Researcher: Two chains to discuss, numbered sequentially from the first residue of each. The target is the BEL12 AG transposon polyprotein from Trichuris, possibly just one domain of it, and the binder is a nanobody.
Target: MTSPFTVAELDRALAACLISAQRECYPEEMSRLSSGKPLLARSKLLHLSPFIDKKGTMRAEGRIDRADLPYNARHPFILPRKHPLTDMIIDEAHRTLHHGSVEQTLCELRQQYWIPRSRQAVKKKVAR
Starting nanobody: QVQLVESGGGLVQAGGSLRLSCAASGLTGYIKLLGWFRQAPGKEREFVAAILKGDYTVYADSVKGRFTISRDNSKNTQYLQMNSLKPEDTAVYYCAAYARGPSSGSRSKLYWGQGTQVTVSS

A model of the two together, with the target as the first chain:
């Protein structure tokens, strides 16, 4: 017997995976932000003004000043470019669009995620 | 129909070990994520561990170093080896799978099992 998955439970699973990937790929940023310290000047994430949300996940703050966008689009989750979680997320976005174009997949991903050099990462998932 | 069946729960002394198993059936596509969640009385369900494509594993901080998730693709079965068990590990443990079922079309869903009780006595 299986039960329907709740939104809250999906969010916790996603948050755990995001935090794990972020700690692996951005350990200095995660450590400093969790301690309330500013990022070092050499950080590749400095331009995003990242912050830690209530669930402990790193998000971008300096993304677009569009008040009409949902919270996740204004403050997307920061994902590392080369990581199995990022691969899974890109694959699901592409599949959900019935194997849509690179642009359609990027548009879907931008609803929740910021991925370094995302166009290049998406191109390897899209045929044609 | 999708079925996830947990086994291996029980009563164990603190410091002991248990191995949980979860068998999945009725899934039509590649399983993208297999995992475990747990729920202690009066608490919300919390993430324990997951295994993704390429055998990438993720663990909650509270179990890291003590629990090991693995899977056997030939049997559509995943395992949670739980060592150095503590009374705070007492919970119902739920198997989960993120995959496509027979009627889900192209969309993956997260499916749950019925749970298996793990009780760790001091």
């Amino acid at each position: 017997m299986t039960s329907p998955f709740t939104v809250a439970e999906l969010d916790r699973a996603l948050a755990a995976c995001l935090i794990s990937a972020q700690r692996e790929c951005y350990p200095e940023e995660m450590s400093r932000l969790s301690s309330g310290k500013p990022l070092l000047a050499r950080s590749k994430l400095l331009h995003l003004s990242p912050f830690i949300d209530k669930k402990g996940t790193m998000r971008a703050e300096g993304r677009i000043d569009r008040a009409d966008l949902p919270y996740n689009a204004r403050h997307p989750f920061i994902l590392p470019r080369k990581h199995p979680l990022t691969d899974m997320i890109i694959d699901e976005a592409h599949r959900t669009l019935h194997h849509g174009s690179v642009e359609q997949t990027l548009c879907e991903l931008r609803q929740q995620y910021w991925i370094p050099r995302s166009r290049q990462a998406v191109k390897k998932k899209v045929a044609r | 129909q999708v079925q996830l069946v947990e086994s291996g729960g029980g009563l164990v002394q603190a410091g002991g070990s248990l191995r949980l198993s979860c068998a999945a059936s009725g899934l039509t596509g590649y399983i993208k994520l297999l995992g475990w969640f747990r729920q202690a009385p009066g608490k919300e369900r919390e993430f324990v561990a997951a295994i993704l494509k390429g055998d990438y594993t993720v663990y909650a901080d509270s179990v890291k170093g003590r629990f090991t998730i693995s899977r056997d693709n030939s049997k559509n079965t995943q395992y949670l080896q739980m060592n150095s068990l503590k009374p705070e590990d007492t919970a119902v443990y739920y198997c989960a799978a993120y995959a496509r079922g027979p009627s889900s079309g192209s969309r993956s869903k997260l499916y749950w099992g019925q749970g298996t009780q793990v009780t760790v006595s001091s």
What does the binding site look like?

Modeller: It is mostly helical. One stretch of the target runs from Val7 to Glu24, another from Pro84 to Thr96, and loop residues Thr2 to Thr6 and His83 sit alongside. Greasy side chains such as Phe5, Leu10, Ala13, Leu85 and Met88 lie among charged ones: Glu9, Glu24 and Glu92 are negative, Arg23 and Arg95 positive. Everything here about structure and binding is computed from predicted models; none of it has been measured.

Researcher: Start with Y56L, in CDR2. The binder's Tyr56 hydrogen-bonds to the target's Glu24 and His83 and packs against both, and against Pro84. Is the mutation favourable or unfavourable for binding?

Modeller: Unfavourable, by prediction, so the incumbent is still the starting design. Leu56 keeps the packing on His83 and Pro84 but loses Glu24 and both hydrogen bonds. The likely reason is that leucine's side chain cannot hydrogen-bond.

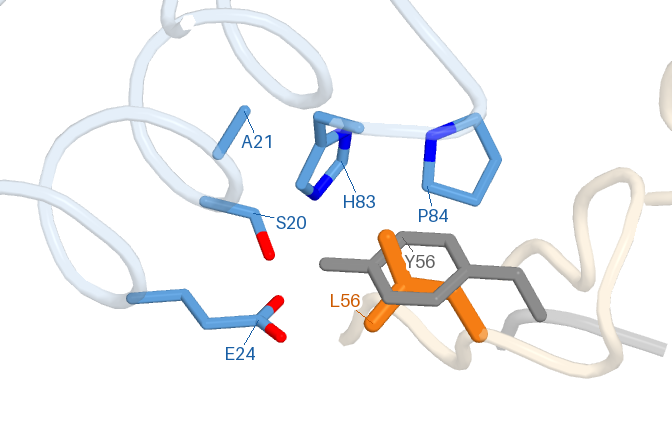
Close-up of Y56L, with the old side chain in gray, the new one in orange and target residues Ser20, Ala21, Glu24, His83 and Pro84 in blue. Dashes in these pictures mark polar contacts in a single prediction; the text goes by what most predictions agree on, which may be fewer bonds.

Researcher: Next, V58A/S106G/L110K. In CDR2, Val58 packs on the target's Ser20. In CDR3, Ser106 only grazes Arg95 and His98, while Leu110 packs on Phe5 and Leu10. Is binding impaired?

Modeller: No, the model has it preserved, with no gain to carry forward. Ala58 now packs on Cys17, Gly106 has no lasting contact, and Lys110 just brushes Leu10. Elsewhere, the binder's Tyr56 trades its His83 hydrogen bond for one to the backbone of Ala21, and Glu44 loses a salt bridge with Arg12. Small gains and losses may be offsetting each other.

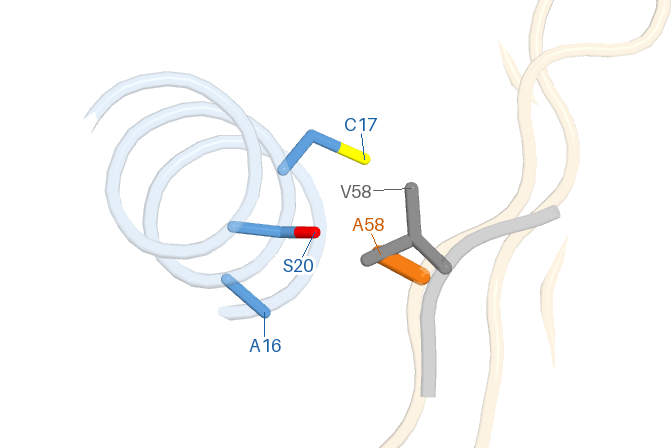
Close-up of V58A, with target residues Ala16, Cys17 and Ser20.

Researcher: True or false: K32R/V58F/L110Y would cost the binder some of its binding to the target? Lys32, in CDR1, packs on Met88 and Glu92 and forms salt bridges with Asp91 and Glu92, though it sits near the like-charged Arg95. Val58 and Leu110 are as before.

Modeller: False; binding is predicted to be retained, and the incumbent stands. Arg32 reproduces every lysine contact, as expected when one positive charge replaces another. Phe58 reaches Cys17, Ser20 and His83, while Tyr110 keeps Leu10 but not Phe5.

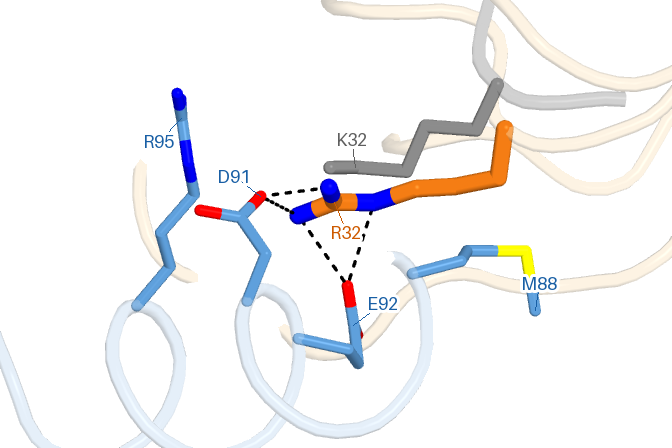
Close-up of K32R, with target residues Met88, Asp91, Glu92 and Arg95.

Researcher: Now K32R/S108G/L110F. Ser108, in CDR3, hydrogen-bonds to the target's Glu92; Lys32 and Leu110 have the contacts already described. Favourable or unfavourable?

Modeller: Neither; it looks neutral in the predictions, and the incumbent is unchanged. Arg32 keeps Met88 but not the salt bridges, and still sits near Arg95. Gly108 holds Glu92 through its own backbone, Phe110 packs just where leucine did, and the binder's Tyr98 gains a hydrogen bond to Glu92. Those ties to Glu92 may make up for the lost salt bridges.

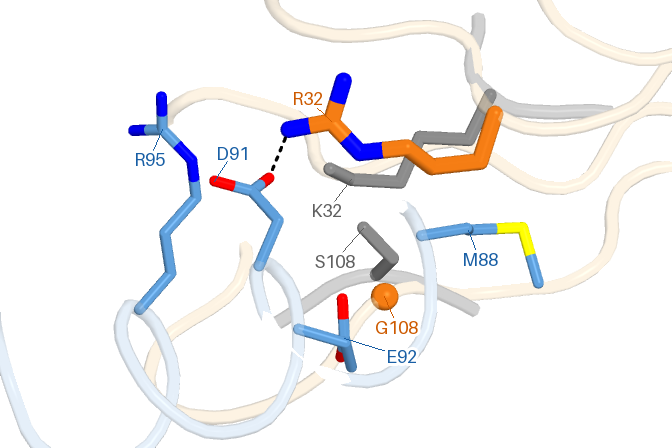
Close-up of K32R and S108G, with target residues Met88, Asp91, Glu92 and Arg95.

Researcher: Is binding impaired by Y56T/S106N/S108I? That replaces Tyr56, with its contacts to Glu24, His83 and Pro84, the marginal Ser106, and Ser108 with its hydrogen bond to Glu92.

Modeller: Yes, impaired, according to the model, so none of the three is kept. Thr56 packs only on Pro84, Asn106 remains marginal, and Ile108 packs on Glu92 without the hydrogen bond. Lys32 also loses its salt bridge with Glu92. Threonine is much smaller than tyrosine and has no ring, which probably contributes, but the variant doesn't separate the three mutations.

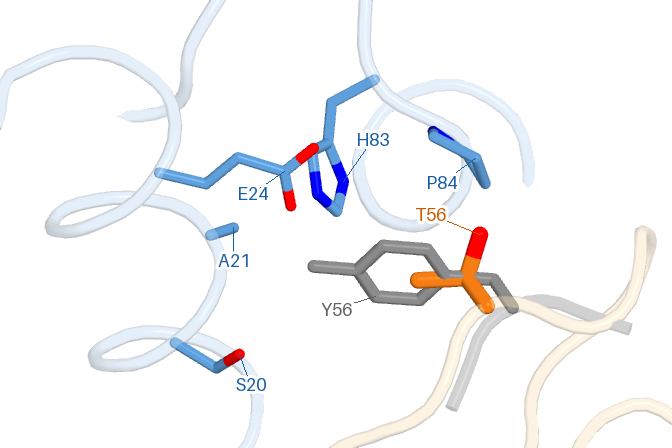
Close-up of Y56T, with target residues Ser20, Ala21, Glu24, His83 and Pro84.

Researcher: True or false: S108N/L110G would cost the binder some of its binding? Ser108 bonds to Glu92, and Leu110 packs on Phe5 and Leu10.

Modeller: False; binding is expected to hold, at the incumbent's level. Asn108 keeps the hydrogen bond to Glu92, as a polar side chain can. Gly110 has little more than a touch on Phe5, but the binder's Ala96 now packs there, which may compensate.

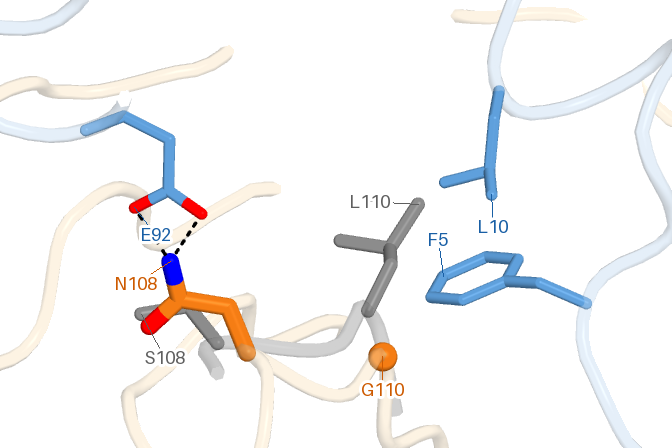
Close-up of S108N and L110G, with target residues Phe5, Leu10 and Glu92.

Researcher: Then G54S alone, in CDR2. Gly54 has no steady contact with the target. Favourable or unfavourable?

Modeller: Favourable, on the predictions, and Ser54 is carried forward in a new incumbent. The new side chain makes only a glancing contact with the target's Pro84, so the contacts don't really explain the gain.

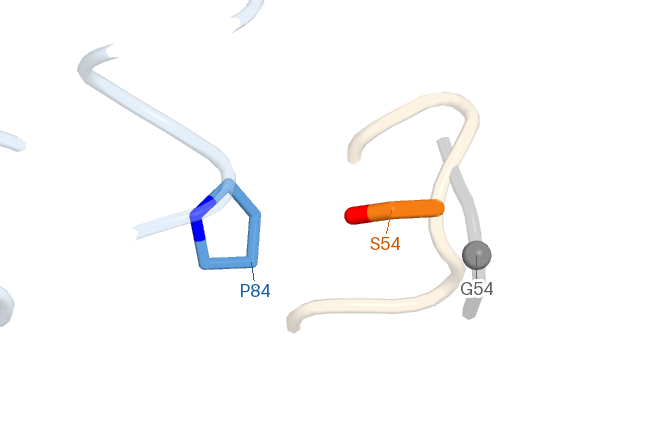
Close-up of G54S, with target residue Pro84.

Researcher: On that incumbent, T57S/S108D. Thr57, in CDR2, only grazes the target's Ser20, and Ser108 hydrogen-bonds to Glu92 through both side chain and backbone. Is binding impaired?

Modeller: No, it's modelled as preserved, and the incumbent with Ser54 remains. Ser57 has no steady contact, and Asp108 puts a negative charge beside the negative Glu92, which should be mildly repulsive. Lys32 loses Met88 and its salt bridge with Asp91, and Leu52 loses Pro84. Against that, the binder's Tyr98 gains packing on Leu10 and Trp112 on Glu9, perhaps enough to balance.

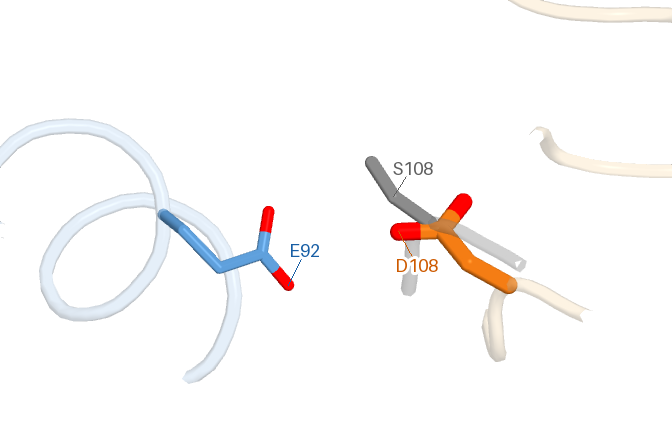
Close-up of S108D, with target residue Glu92.

Researcher: True or false: K32Y/L110A would cost the binder some of its binding? Lys32 packs on Met88, has salt bridges with Asp91 and Glu92, and sits near Arg95. Leu110 packs on Phe5 and Leu10.

Modeller: False; it is predicted to gain binding, so Tyr32 and Ala110 join Ser54 in the incumbent. Tyr32 packs on Met88 and Glu92, giving up the salt bridges but also the positive charge near Arg95. Ala110 barely reaches Leu10, while the binder's Tyr98 now packs on Leu10 and Glu92. An aromatic ring without a charge may suit this mixed patch better, though the two mutations aren't tested apart.

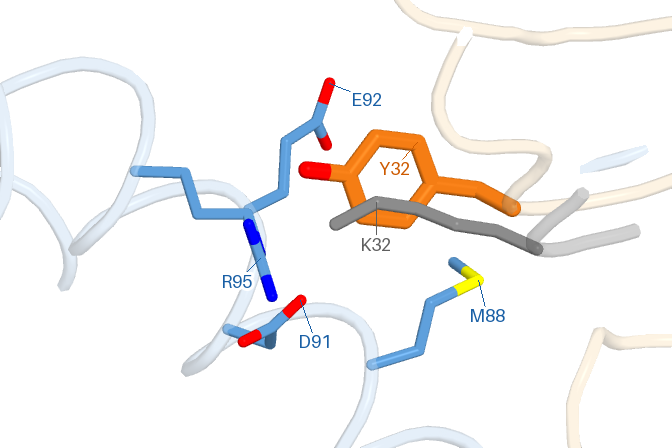
Close-up of K32Y, with target residues Met88, Asp91, Glu92 and Arg95.

Researcher: Next, L52I/Y98D. Leu52, in CDR2, packs on Leu85 and Met88. Tyr98, in CDR3, packs on Leu10 and Glu92 and hydrogen-bonds to Glu92. Favourable or unfavourable?

Modeller: Unfavourable, as modelled, and the incumbent stays. Ile52 packs on Cys17 and Met88 but not Leu85, Asp98 has no steady contact, and the whole pose shifts. Lys53 gains a salt bridge with Asp91, but Tyr30 loses its hydrogen bond there, Arg100 its packing on Arg95, and Ser108 its bond to Glu92. Isoleucine is as greasy as leucine but shaped differently, so fit may matter; this variant can't say which mutation is to blame.

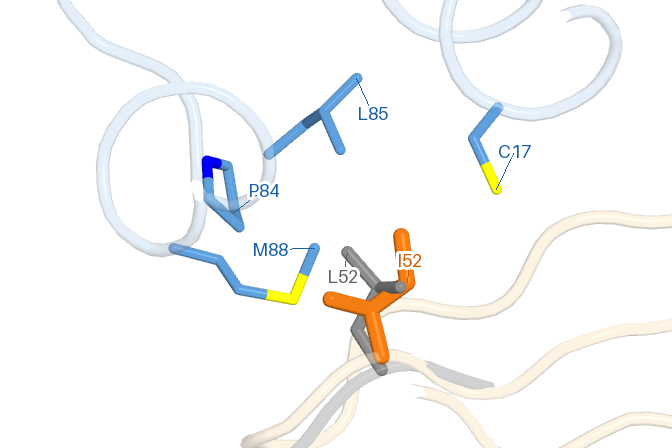
Close-up of L52I, with target residues Cys17, Pro84, Leu85 and Met88.

Researcher: And L52I/T57A/Y98D, which adds a change at Thr57, a residue with no steady contact? Is binding impaired?

Modeller: Yes, impaired, in the predictions, and nothing is carried forward. Ile52 again packs on Cys17 and Met88, while Ala57 and Asp98 make no steady contact. The pose shifts, costing Tyr30 its bond to Asp91, Phe37 its packing on Ala13, and Arg100 its packing on Arg95. Those scattered losses probably matter more than position 57 itself.

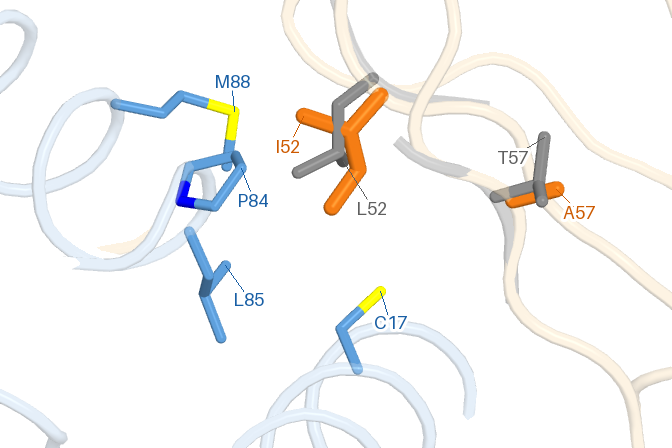
Close-up of L52I and T57A, with target residues Cys17, Pro84, Leu85 and Met88.

Researcher: True or false: Y30H/V58S/R100K would cost the binder some of its binding? Tyr30, in CDR1, hydrogen-bonds to Asp91 and packs on Arg95. Val58 now packs on Ala16, Cys17 and Ser20. Arg100, in CDR3, packs on Arg95 and hydrogen-bonds to its backbone.

Modeller: True, binding is predicted to be lost, so the incumbent stands. His30 keeps only Arg95, Ser58 swaps its packing for a hydrogen bond to Ser20, and Lys100 merely skims Arg95 and Thr96. Polar serine is probably a poorer match for Ala16 and Cys17 than valine, but the three effects can't be separated.

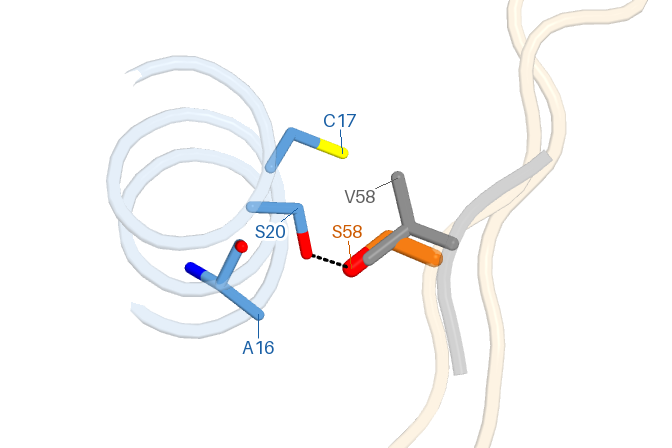
Close-up of V58S, with target residues Ala16, Cys17 and Ser20.

Researcher: What about L52I/K53R? Leu52 packs on Leu85 and Met88, and its neighbour Lys53 has no steady contact. Favourable or unfavourable?

Modeller: Unfavourable, in the model's view, and the incumbent is unchanged. Yet Ile52 packs on Cys17, Leu85 and Met88, and Arg53 gains packing on Pro84 and a salt bridge with Asp87. Tyr32 also picks up Asp91 and Arg95. The one listed loss is Tyr30's hydrogen bond to Asp91, so the contacts don't account for the result.

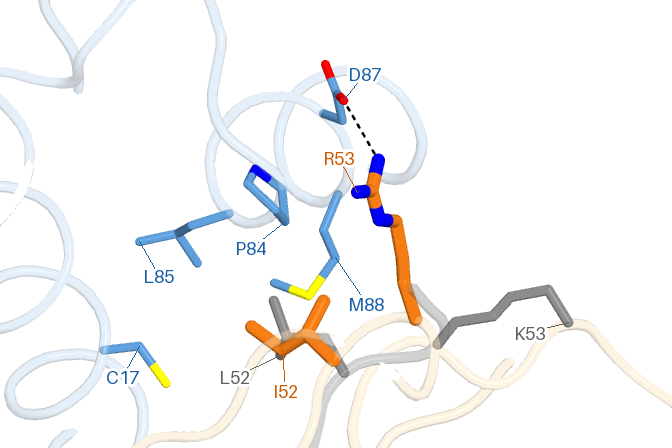
Close-up of L52I and K53R, with target residues Cys17, Pro84, Leu85, Asp87 and Met88.

Researcher: Is binding impaired by L52K/Y98H/R100K? Leu52 packs on Leu85 and Met88, Tyr98 engages Leu10 and Glu92, and Arg100 engages Arg95.

Modeller: Yes, by a large margin in the predictions, and the incumbent stays. The model can't place the binder reliably, so there are no new contacts to read. A charged lysine facing greasy Leu85 and Met88 is a plausible cause, but three mutations came together.

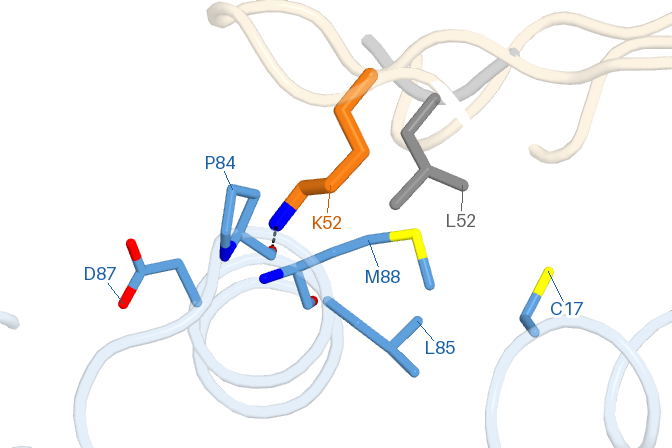
Close-up of L52K, with target residues Cys17, Pro84, Leu85, Asp87 and Met88.

Researcher: True or false: L52I/T57A, leaving Tyr98 in place, would cost the binder some of its binding? Leu52 packs on Leu85 and Met88; Thr57 has no steady contact.

Modeller: True, some binding is lost in the predictions, and the incumbent holds. Ile52 packs on Cys17, Leu85 and Met88, and Ala57 touches nothing steadily. Tyr30 loses its bond to Asp91, Phe37 its packing on Ala13, and Tyr98 its packing on Glu92. So the loss doesn't require Y98D; the altered shape at position 52 is a reasonable suspect.

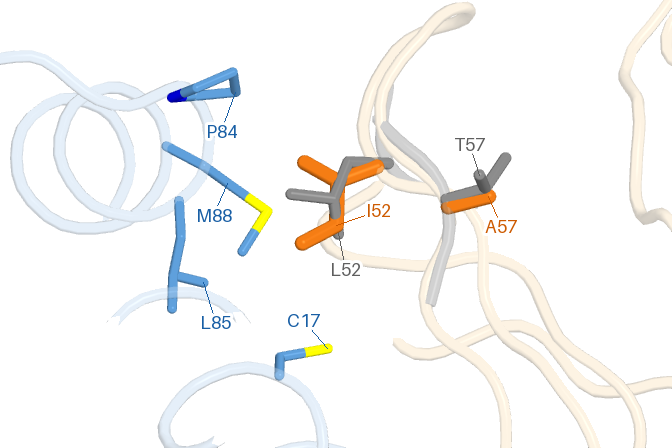
Close-up of L52I and T57A, with target residues Cys17, Pro84, Leu85 and Met88.

Researcher: Then take Y98D alone, replacing the tyrosine that packs on Leu10 and Glu92 and hydrogen-bonds to Glu92. Favourable or unfavourable?

Modeller: Neither; it is predicted to be neutral, so the incumbent keeps Tyr98. Asp98 hardly meets Leu10, and the pose shifts. Tyr30 moves from its bond with Asp91 to packing on Glu92, Tyr56 gains Ser20 but loses its bond to His83, Tyr32 loses Glu92, and Tyr94 gains Thr2. The new packing probably offsets what Tyr98 gave.

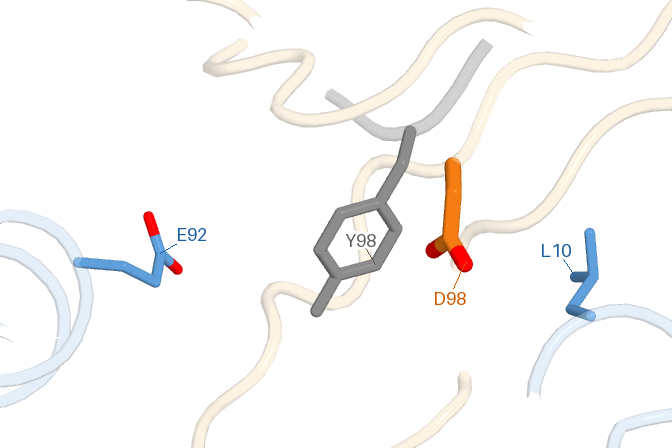
Close-up of Y98D, with target residues Leu10 and Glu92.

Researcher: Is binding impaired by Y30F/L52K? Tyr30 hydrogen-bonds to Asp91 and packs on Arg95; Leu52 packs on Leu85 and Met88.

Modeller: Yes, and heavily, by prediction; the incumbent is unchanged. Again no trustworthy placement emerges, so there are no contacts to compare. L52K is common to both variants that fail this way, which fits a charge being unwelcome beside Leu85 and Met88, though neither tests it alone.

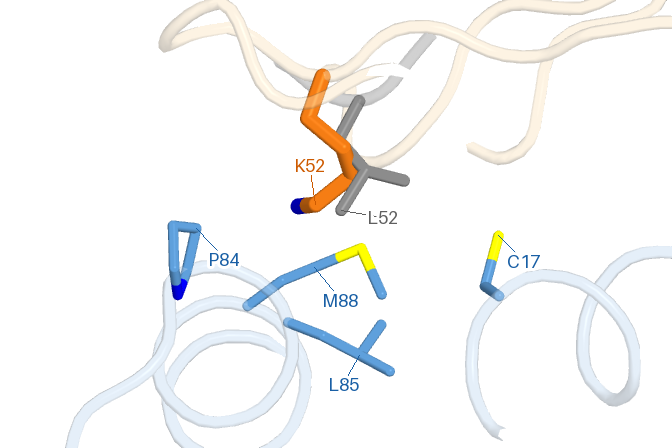
Close-up of L52K, with target residues Cys17, Pro84, Leu85 and Met88.

Researcher: True or false: V58A/Y98D/G101D would cost the binder some of its binding? Val58 packs on Ala16, Cys17 and Ser20, Tyr98 on Leu10 and Glu92 with a hydrogen bond to the latter, and Gly101, in CDR3, has no steady contact.

Modeller: False; it's predicted to gain binding, and all three mutations enter the incumbent. Ala58 keeps Cys17, Asp98 scarcely touches Leu10, and Asp101 touches nothing steadily. In the shifted pose Tyr30 packs on and hydrogen-bonds to Glu92 instead of Asp91, and Leu33 reaches Ala13, while Phe37 loses Ala13 and Leu52 loses Leu85. Y98D alone is neutral, so the gain needs something more, but the contacts don't show which partner supplies it.

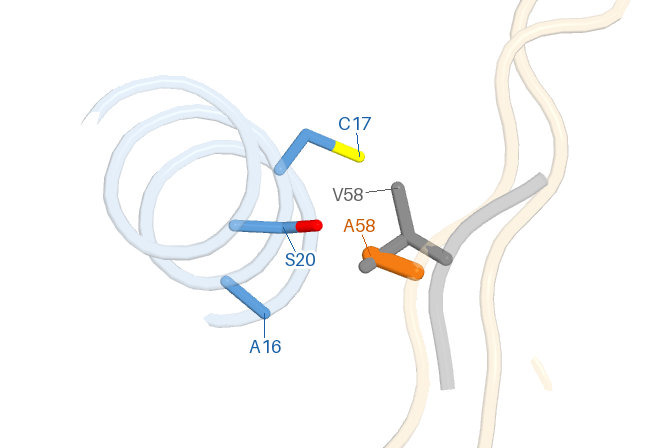
Close-up of V58A, with target residues Ala16, Cys17 and Ser20.

Researcher: Which design stands as the overall best?

Modeller: This one, carrying K32Y, G54S, V58A, Y98D, G101D and L110A, and predicted to bind far better than the start.
Final nanobody: QVQLVESGGGLVQAGGSLRLSCAASGLTGYIYLLGWFRQAPGKEREFVAAILKSDYTAYADSVKGRFTISRDNSKNTQYLQMNSLKPEDTAVYYCAADARDPSSGSRSKAYWGQGTQVTVSS

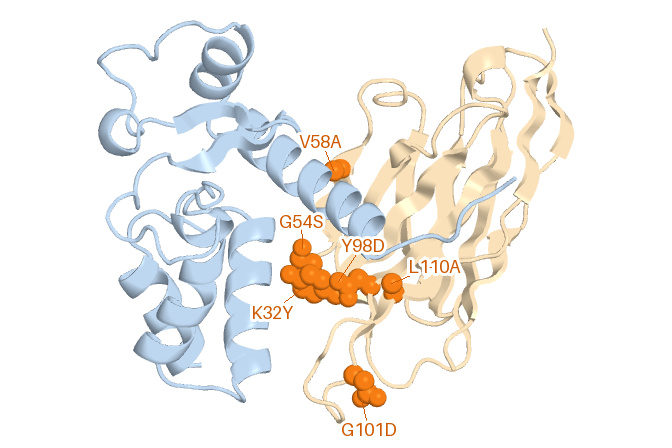
The whole final complex, with the target in pale blue, the binder in pale orange and the side chains that differ from the start as orange spheres.

Researcher: So what does this target want from a binder?

Modeller: The predictions favour a large aromatic residue at position 56. Tyr56 ends up packed among Cys17, Ser20, Ala21, Glu24 and His83, with hydrogen bonds as well; leucine alone is worse, and threonine appears in a losing combination. Position 52 seems to want leucine: every variant with isoleucine is worse and both with lysine are far worse, though always alongside other mutations.

At position 58, small and apolar looks best. Alanine occurs in a neutral variant and a winning one, phenylalanine in a neutral one, serine in a losing one. Position 32 accepts lysine or arginine, but tyrosine arrives with a gain, shared with L110A. Ser54 helps by itself, for reasons the contacts leave open.

Positions 108 and 110 look forgiving: several different side chains leave the prediction level, and only S108I falls in a losing set, together with Y56T. Position 98 takes tyrosine or aspartate equally well when tested alone.

Around these, the unchanged framework does steady work in the final model. Phe37, Phe47 and Trp112 cover the greasy surface around Phe5, Leu10, Ala13 and Ala16, while Arg45 pairs with Glu9 and Asp61 with Arg23. In CDR3, Arg100 pairs with Glu92.

What to avoid, then, is above all a charge at position 52, and a small side chain at 56. Extra positive charge near Arg23 or Arg95 is also a doubtful choice on general grounds, though the final model tolerates Lys64 and Lys53 there.